# Varying a minibinder against a Paenibacillus DUF3888 protein

The surface covered by this binder includes a helix bearing hydrophobic and acidic side chains, a neighbouring strand and nearby loops. It belongs to a DUF3888 domain-containing protein from Paenibacillus sp. NEAU-GSW1.

Target sequence: MKKTLIMLVIFGTFFSCFTDVNAKPTNDNQVNCDTLEAMFITLLNPLSVEIILERIGGQGMSYSLSDAKILDIERPEVGGFRFITTIRYNSYTGPHNPPYGIEILTYDITASGAKLLNYTHKIIN

The 86-residue minibinder met this surface mainly through its third helix.

Starting sequence: NPEDSPELREYVRREIEKVRREVEREGRRPIHRPAAAQFLEQLDDFARQLEQADAAEARKIEDDLINQTPQFKVRLRFAERRAAAQ

Predicted structure:
């Protein structure tokens, strides 16, 4: 019974970091997961903006970074420095008007940079 | 002072006007005019939304402004590329 409770607490702590429900303030150089995600998305944006606007810019559509999310990070080799990263961006027309869209980009990220593996565009009805 | 909505609104207003001046300058070139006109319309809408914005709304407008500026520059570059291909 006590071992089961300890496992649930540990699992909840790990899940809290990924779900951004961790309200614990950081006072000793720990990096907040939300801040790291936002910084990474910001750093990647010079690549994403070219790719996305090449696809949807002609339709008058734009996207926002403030609600962009990393959906998945796959690290094929334990301890390796290759990351298959999938990011969702939310697109819109004019000043946040419909039609809205979803832009899902999958990147192959290595020490040599990032390369687009896949792009999916979907209009939201 | 993070709780001072009037100071934040004034800061964001100044940032919108700084971007507007750049967009107007870029729009003097005919090949840039469609992209500039589109972004000027968005900037006008940001300014209207800002008039009665609370702190959270003003920060969202600032974020939108920051996000849209790189997209504008890419649209200018695409317009130049299309004109060069003709």
């Amino acid at each position: 019974m006590k071992k089961t409770l300890i496992m649930l607490v540990i699992f909840g702590t790990f899940f809290s970091c990924f779900t951004d429900v961790n309200a614990k303030p950081t006072n000793d150089n720990q990096v907040n997961c939300d801040t790291l995600e936002a910084m990474f998305i910001t750093l990647l944006n010079p690549l994403s903006v070219e790719i996305i606007l090449e696809r949807i810019g002609g339709q008058g559509m734009s996207y926002s970074l403030s609600d962009a999310k990393i959906l998945d990070i796959e690290r094929p080799e334990v301890g390796g420095f290759r990351f298959i990263t999938t990011i969702r961006y939310n697109s819109y027309t004019g000043p946040h008007n419909p039609p809205y869209g979803i832009e899902i980009l999958t990147y192959d990220i290595t020490a040599s940079g990032a390369k687009l593996l896949n792009y999916t565009h979907k209009i939201i009805n | 002072n993070p709780e001072d909505s009037p100071e934040l609104r004034e800061y964001v207003r100044r940032e919108i006007e700084k971007v507007r001046r750049e967009v107007e300058r870029e729009g003097r070139r005919p090949i840039h005019r469609p992209a500039a006109a589109q972004f000027l319309e968005q900037l006008d809408d940001f300014a209207r939304q800002l008039e009665q914005a609370d702190a959270a709304e003003a920060r969202k407008i600032e974020d939108d402004l920051i996000n849209q500026t790189p997209q504008f520059k890419v649209r200018l570059r695409f317009a130049e590329r299309r004109a060069a291909a003709q």

All structures and binding outcomes here were computed by a model that judged predicted interfaces, and none was measured. Each variant was built on and compared with the incumbent, the best design so far. Every change was made in the binder.

## Glutamine 71 to phenylalanine, valine 74 to lysine, phenylalanine 78 to leucine

This variant was a poorer predicted binder than the start. All three original side chains had rested against target Leu53, and binder Gln71 had hydrogen-bonded to the backbone of target Tyr63, which a phenylalanine side chain cannot do. The variant could not be placed reliably, leaving its contacts unknown.

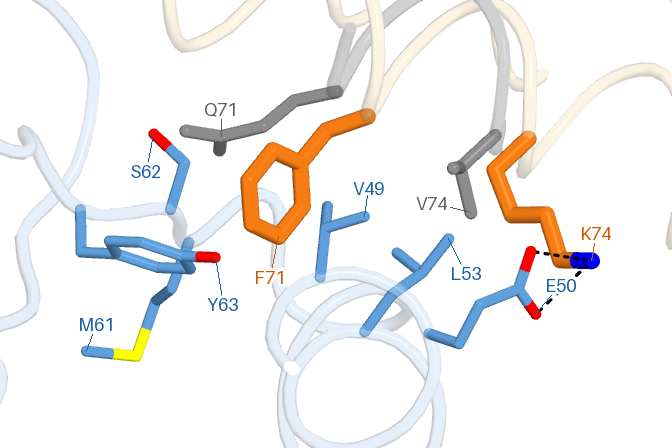
Glutamine 71 to phenylalanine and valine 74 to lysine (old side chains gray, new orange), with target residues including Val49, Leu53 and Tyr63 in blue. The close-ups each come from a single predicted structure, whose polar contacts are dashed; the text counts only contacts that most of the models share.

## Proline 70 to serine, glutamine 71 to glycine, valine 74 to threonine

The predicted effect was strongly negative, and no trustworthy complex emerged. Binder Pro70 had only grazed the target, but Gln71 and Val74 had covered target Val49 and Leu53. Removing one side chain and making the other more polar probably stripped cover from this hydrophobic patch.

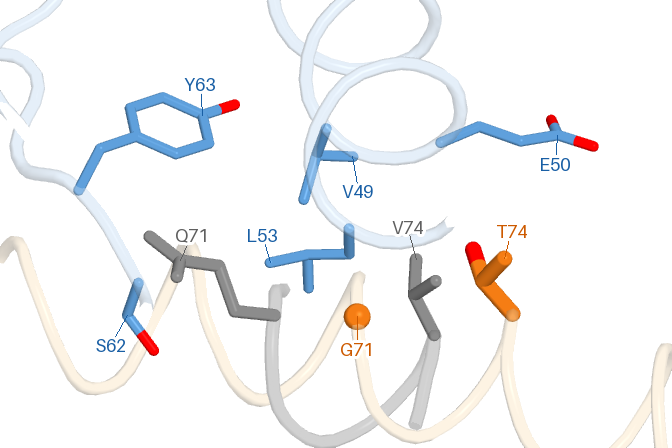
Glutamine 71 to glycine and valine 74 to threonine, beside target Val49, Leu53 and Tyr63.

## Aspartate 64, asparagine 67 and phenylalanine 78 to tyrosine

These changes were predicted to weaken binding greatly. Binder Asn67 had lain against target Leu65, and binder Phe78 against target Leu53 and Glu54. Three larger side chains may have crowded the interface, although the modelled arrangement was too uncertain to tell.

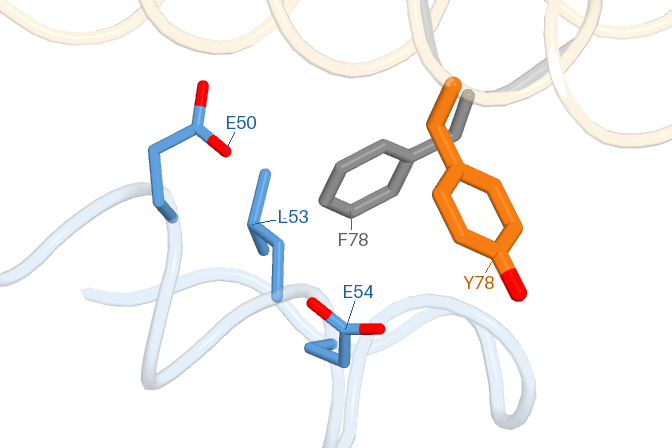
Phenylalanine 78 to tyrosine, overlaid on the incumbent's pose near target Glu50, Leu53 and Glu54.

## Arginine 25 to glutamate, asparagine 67 to isoleucine, valine 74 to lysine

Predicted binding stayed about level, so the start remained the incumbent. Binder Lys74 kept contact with target Val49 and exchanged packing on Leu53 for a salt bridge to Glu50. Binder Ile67 met target Ser64 instead of Leu65, while position 25 made no lasting contact.

The binder also shifted, gaining second-helix contacts with target Gly60 and Gly94 but losing some third-helix packing and a hydrogen bond to target Tyr92. Gains and losses apparently cancelled.

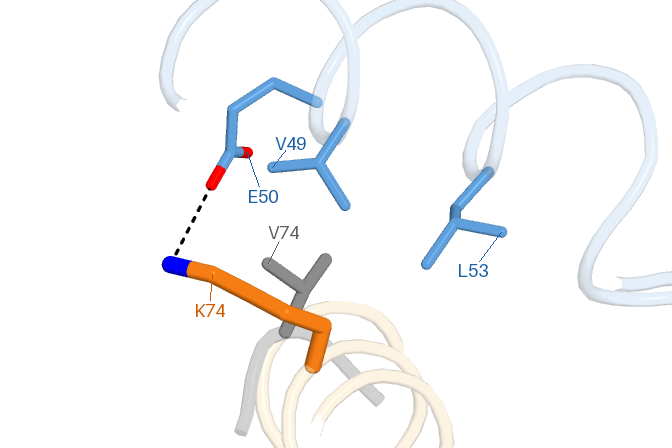
Valine 74 to lysine, with target Val49, Glu50 and Leu53.

## Asparagine 67 to glutamine, proline 70 to leucine, glutamine 71 to glutamate

The modelled interface improved, and this variant became the incumbent. One carbon longer than asparagine, binder Gln67 left target Leu65 to hydrogen-bond with Asn45 and lie against Tyr63. Binder Leu70 settled onto target Val49, which proline had only brushed, and binder Glu71 preserved the bond to the target's Tyr63 backbone.

Replacing proline may also have steadied the helix. Together the changes outweighed a lost hydrogen bond between binder Arg75 and target Ser62, but none could be credited alone.

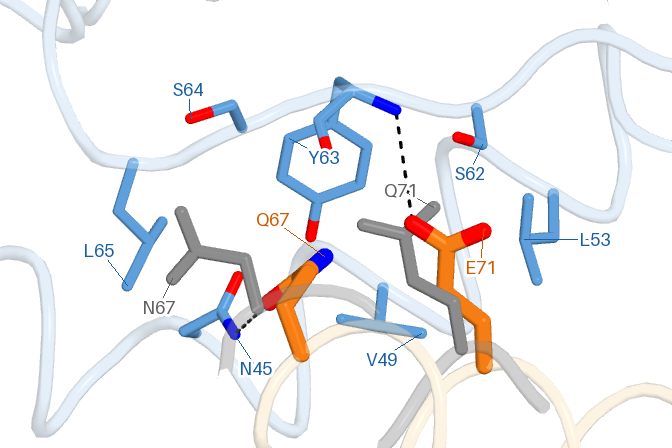
Glutamine 71 to glutamate and asparagine 67 to glutamine, with target Asn45, Ser62 and Tyr63.

## Valine 74 to alanine, arginine 77 to glutamate, phenylalanine 78 to tyrosine

The predicted effect was negative. Binder Arg77 had formed a salt bridge with target Glu50, whereas glutamate put two negative charges together, a likely source of repulsion. Packing thinned too: binder Ala74 retained only target Leu53, and binder Tyr78 only target Glu54.

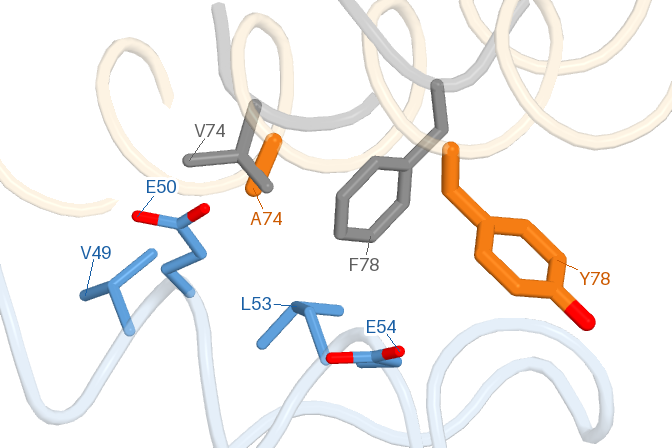
Phenylalanine 78 to tyrosine and valine 74 to alanine, with target Val49, Glu50, Leu53 and Glu54.

## Leucine 70 to lysine, glutamate 71 to proline, valine 74 to alanine

The result was a far poorer predicted binder, with no dependable placement. All three replaced residues had touched target Val49. Proline, which lacks a backbone amide hydrogen, may also have disrupted the helix where it met target Tyr63.

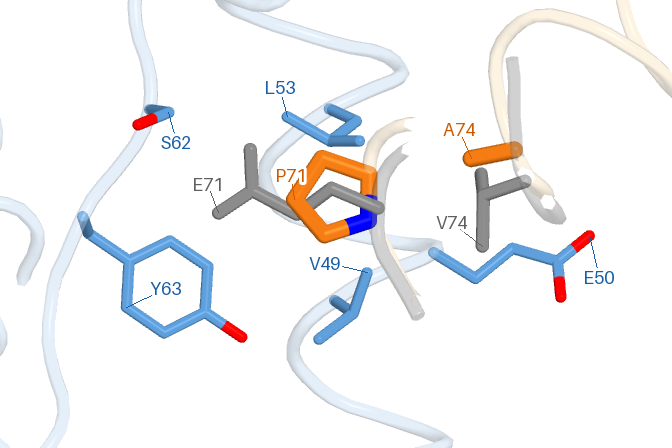
Glutamate 71 to proline and valine 74 to alanine, overlaid on the incumbent's pose near target Val49, Leu53 and Tyr63.

## Isoleucine 31 to valine, phenylalanine 39 to leucine, leucine 76 to methionine

This combination was predicted to strengthen binding and was carried forward. None of these positions touched the target consistently before or after, so contacts did not explain the gain. The hydrophobic swaps may have adjusted packing between the binder's own helices.

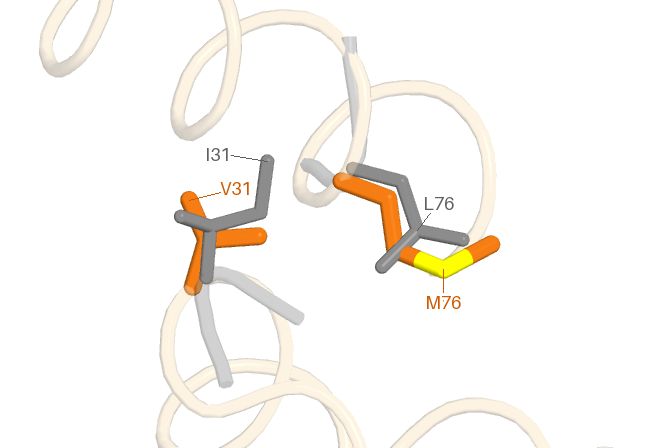
Isoleucine 31 to valine and leucine 76 to methionine, with no target residue near enough to draw.

## Glutamine 67 to isoleucine, leucine 70 to methionine, glutamate 71 to tyrosine

The modelled interface deteriorated sharply. Binder Tyr71 hydrogen-bonded to target Asn45 and Tyr63, but binder Ile67 abandoned both for target Leu65. Binder Met70 only skimmed target Val49, and binder Gln68 lost a hydrogen bond to target Ser62. The tyrosine's contacts apparently could not compensate.

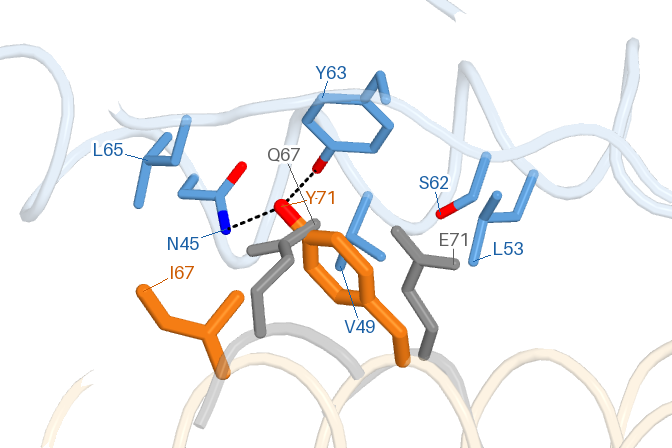
Glutamate 71 to tyrosine and glutamine 67 to isoleucine, with target Asn45, Tyr63 and Leu65.

## Glutamine 38 to asparagine, glutamine 67 to methionine, arginine 77 to methionine

Binding was predicted to weaken greatly. The methionines stayed against target Asn45 and Glu50 but supplied neither the hydrogen bond nor the salt bridge. Bonds to target Ser62 and the Tyr63 backbone also vanished, while binder position 38 remained peripheral. Packing seemed a poor substitute for these polar interactions.

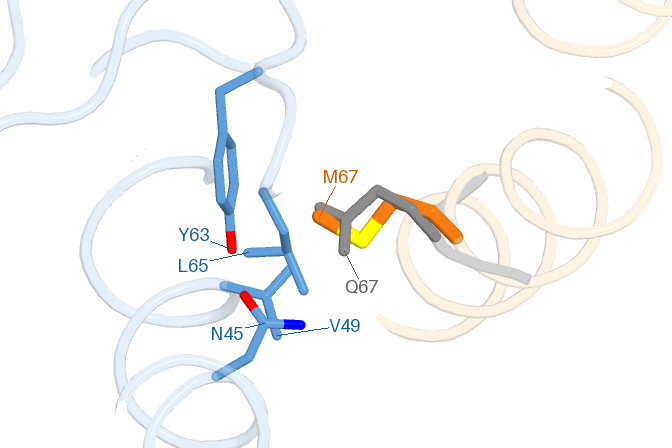
Glutamine 67 to methionine, among target Asn45, Val49, Tyr63 and Leu65.

## Leucine 39 to phenylalanine, glutamine 67 to isoleucine, valine 74 to lysine

Here the predicted effect was strongly negative, and the binder's position was unresolved. Binder Ile67 and Lys74 had been tolerated together earlier, but isoleucine now displaced a glutamine bonded to target Asn45. The cost of a change probably depended on what it replaced and what surrounded it.

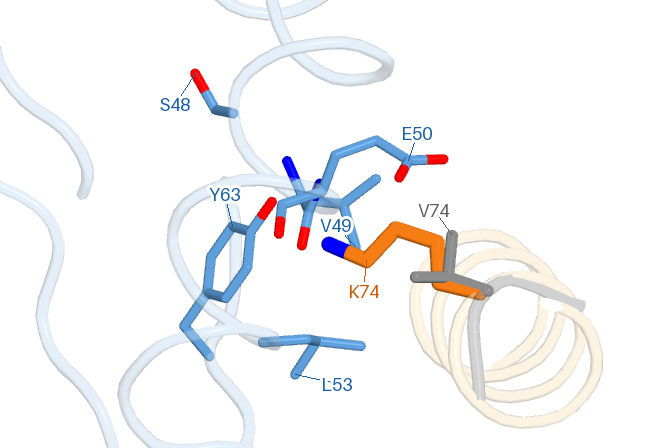
Valine 74 to lysine, overlaid on the incumbent's pose near target Val49, Glu50 and Leu53.

## Glutamine 42 to isoleucine, leucine 70 to tyrosine, glutamate 71 to leucine

The predicted effect was roughly neutral, and the incumbent stayed. Binder Ile42 added contact with target Gly94, and binder Tyr70 with target Pro46. Binder Leu71 still covered target Val49 and Leu53 but could not bond to the Tyr63 backbone. Broader packing may have offset that loss.

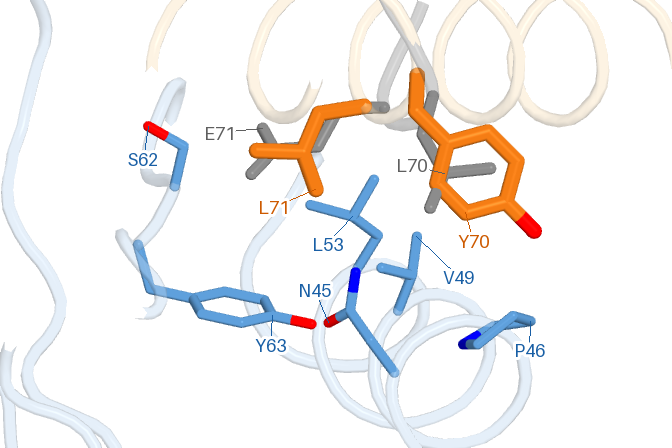
Glutamate 71 to leucine and leucine 70 to tyrosine, with target Pro46, Val49 and Leu53.

## Leucine 70 to tryptophan, arginine 75 to valine, arginine 77 to histidine

This was a much poorer predicted binder, lacking a credible docked structure. Binder Arg75 had hydrogen-bonded to the backbone of target Gly57 and Met61, which valine's side chain cannot do. Histidine, shorter and mostly uncharged, was unlikely to preserve the salt bridge to target Glu50.

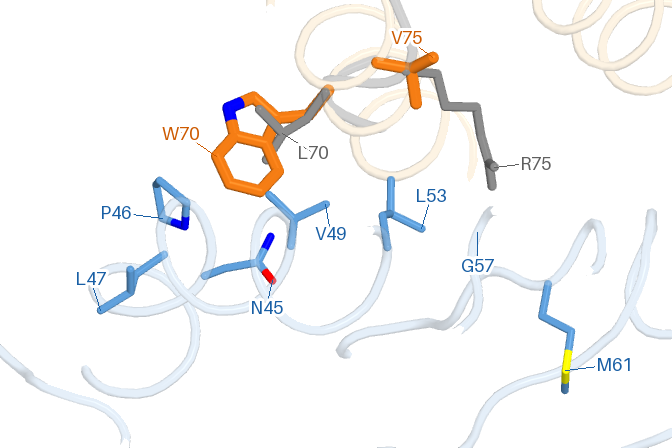
Leucine 70 to tryptophan and arginine 75 to valine, overlaid on the incumbent's pose near target Val49, Gly57 and Met61.

## Aspartate 64 to glutamine, glutamine 67 to threonine, phenylalanine 78 to leucine

Predicted binding weakened severely, and the new contacts could not be established. Threonine was probably too short to reach target Asn45, while leucine offered less surface than the ring that had spanned target Glu50, Leu53 and Glu54.

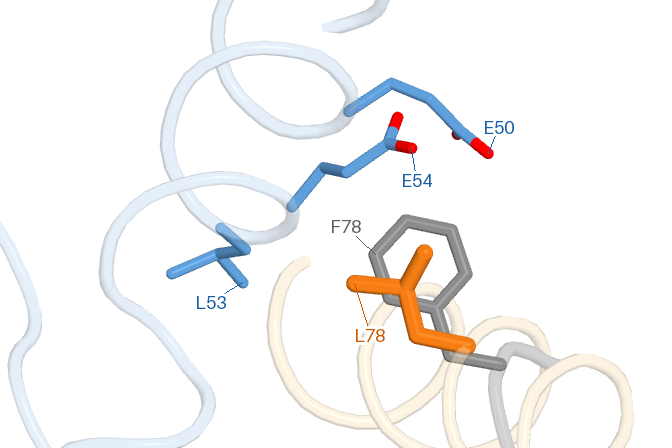
Phenylalanine 78 to leucine, beside target Glu50, Leu53 and Glu54.

## Aspartate 45 to alanine, glutamine 67 to isoleucine, phenylalanine 78 to leucine

The variant was a far poorer predicted binder and could not be docked with confidence. Binder Asp45 had touched target Pro95. As in the preceding variant, binder Gln67 and Phe78 were both replaced, suggesting a shared cause without isolating one.

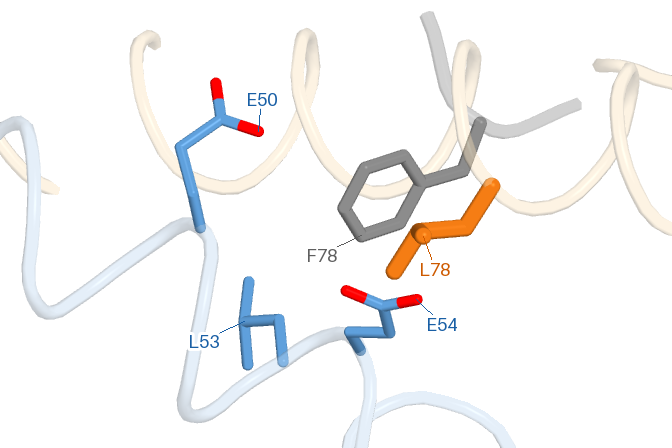
Phenylalanine 78 to leucine, with target Glu50, Leu53 and Glu54.

## Glutamine 68 to arginine, leucine 70 to phenylalanine, arginine 77 to methionine

The modelled interface deteriorated. Binder Arg68 kept the hydrogen bond to target Tyr92 but not to Ser62, binder Met77 gave up the salt bridge to target Glu50, and binder Arg75 lost its bond to target Gly57. Binder Phe70 reached target Pro46 and binder Arg81 paired with target Glu50, apparently too little in return.

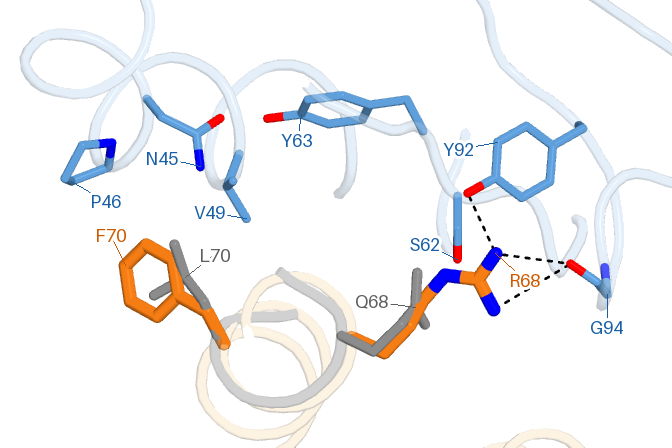
Glutamine 68 to arginine and leucine 70 to phenylalanine, with target Pro46, Ser62 and Tyr92.

## Glutamine 42 to arginine, glutamate 71 to aspartate, arginine 77 to aspartate

A large negative effect was predicted, with no reliable binding geometry. Binder Gln42 had rested on target Pro95. The shorter Asp71 may have failed to reach the target's Tyr63 backbone, and binder Asp77 probably repelled target Glu50.

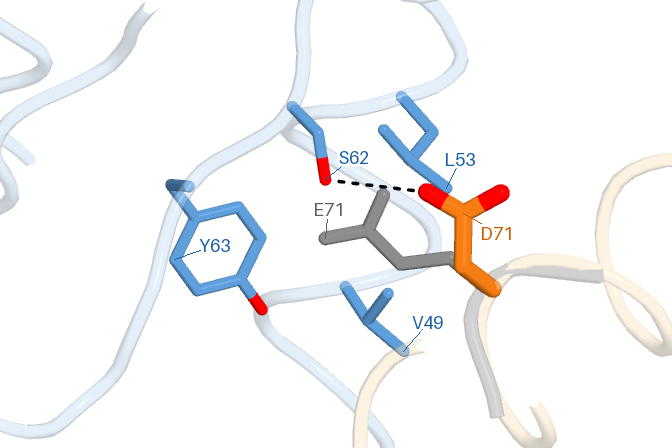
Glutamate 71 to aspartate, near target Val49, Leu53, Ser62 and Tyr63.

## Aspartate 45 to methionine, aspartate 64 to glutamine, glutamine 67 to tryptophan

The modelled interface deteriorated greatly. Binder Trp67 spread over target Asn45, Val49, Tyr63 and Leu65, but without glutamine's hydrogen bond. Its bulk may have displaced its neighbours, since binder Gln68 lost its bond to target Ser62 and binder Glu71 came away from target Leu53 and Ser62. Binder Met45 and Gln64 made no lasting contact.

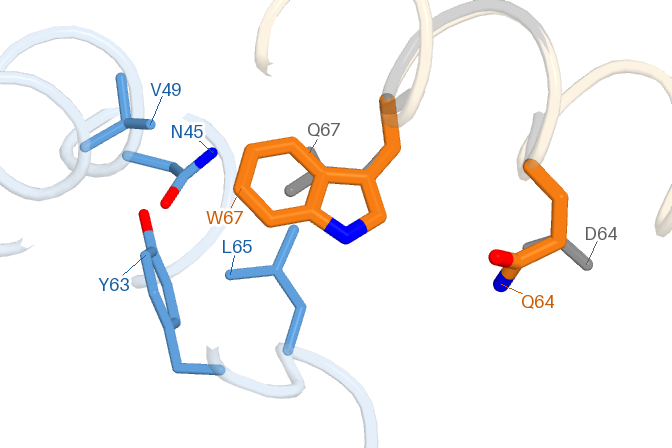
Glutamine 67 to tryptophan and aspartate 64 to glutamine, with the incumbent overlaid on the new pose near target Asn45, Tyr63 and Leu65.

## Aspartate 4 to asparagine, valine 23 to alanine, aspartate 45 to alanine

This variant was a better predicted binder, and all three changes were kept. Binder Ala45 touched target Pro95 as aspartate had, while positions 4 and 23 had no stable target contact, leaving the gain unexplained by contacts. A small, helix-favoring, uncharged residue may have suited the proline ring, though it had not rescued the earlier variant containing it.

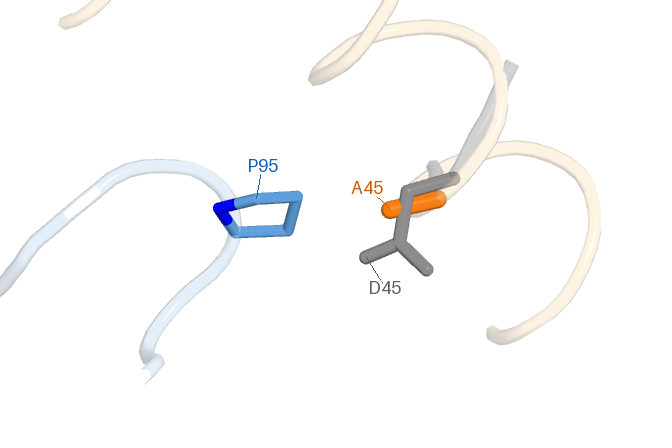
Aspartate 45 to alanine, beside target Pro95.

## The final design

That last variant was the best overall, a far better predicted binder than the start, with a confidently modelled interface. It carried nine new residues: Asn4, Ala23, Val31, Leu39, Ala45, Gln67, Leu70, Glu71 and Met76.

Final sequence: NPENSPELREYVRREIEKVRREAEREGRRPVHRPAAAQLLEQLDAFARQLEQADAAEARKIEDDLIQQTLEFKVRMRFAERRAAAQ

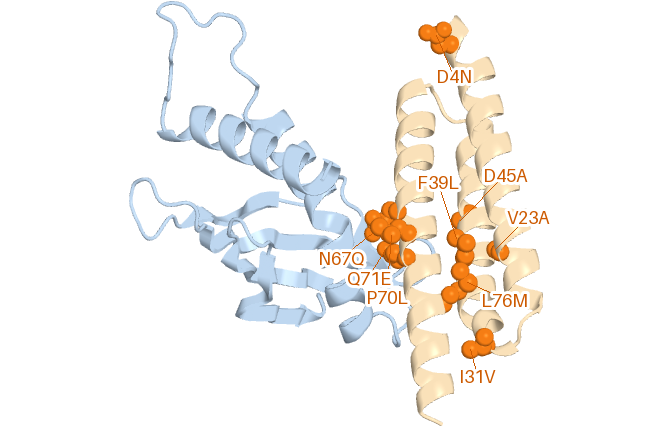
The final complex, with the target pale blue, the binder pale orange and side chains that differ from the start as orange spheres.

## What this target wants from a binder

The predictions favored a helix covering target Val49 and Leu53 with hydrophobic side chains, here binder Leu70, Val74 and Phe78. Around these they favored polar side chains with enough reach: binder Gln67 for target Asn45, binder Gln68 for target Ser62 and Tyr92, binder Glu71 and Arg75 for the target's backbone, and binder Arg77 for target Glu50. On the second helix, alanine was compatible with target Pro95.

Because changes came in threes, these preferences are inferences, and binder positions 70, 71 and 74 tolerated alternatives in some combinations. Still, every variant replacing binder Gln67, Arg77 or Phe78 fared worse. The predictions argued against an acid at binder position 77, glycine or proline at 71, and giving up the hydrogen bond at 67 for hydrophobic bulk.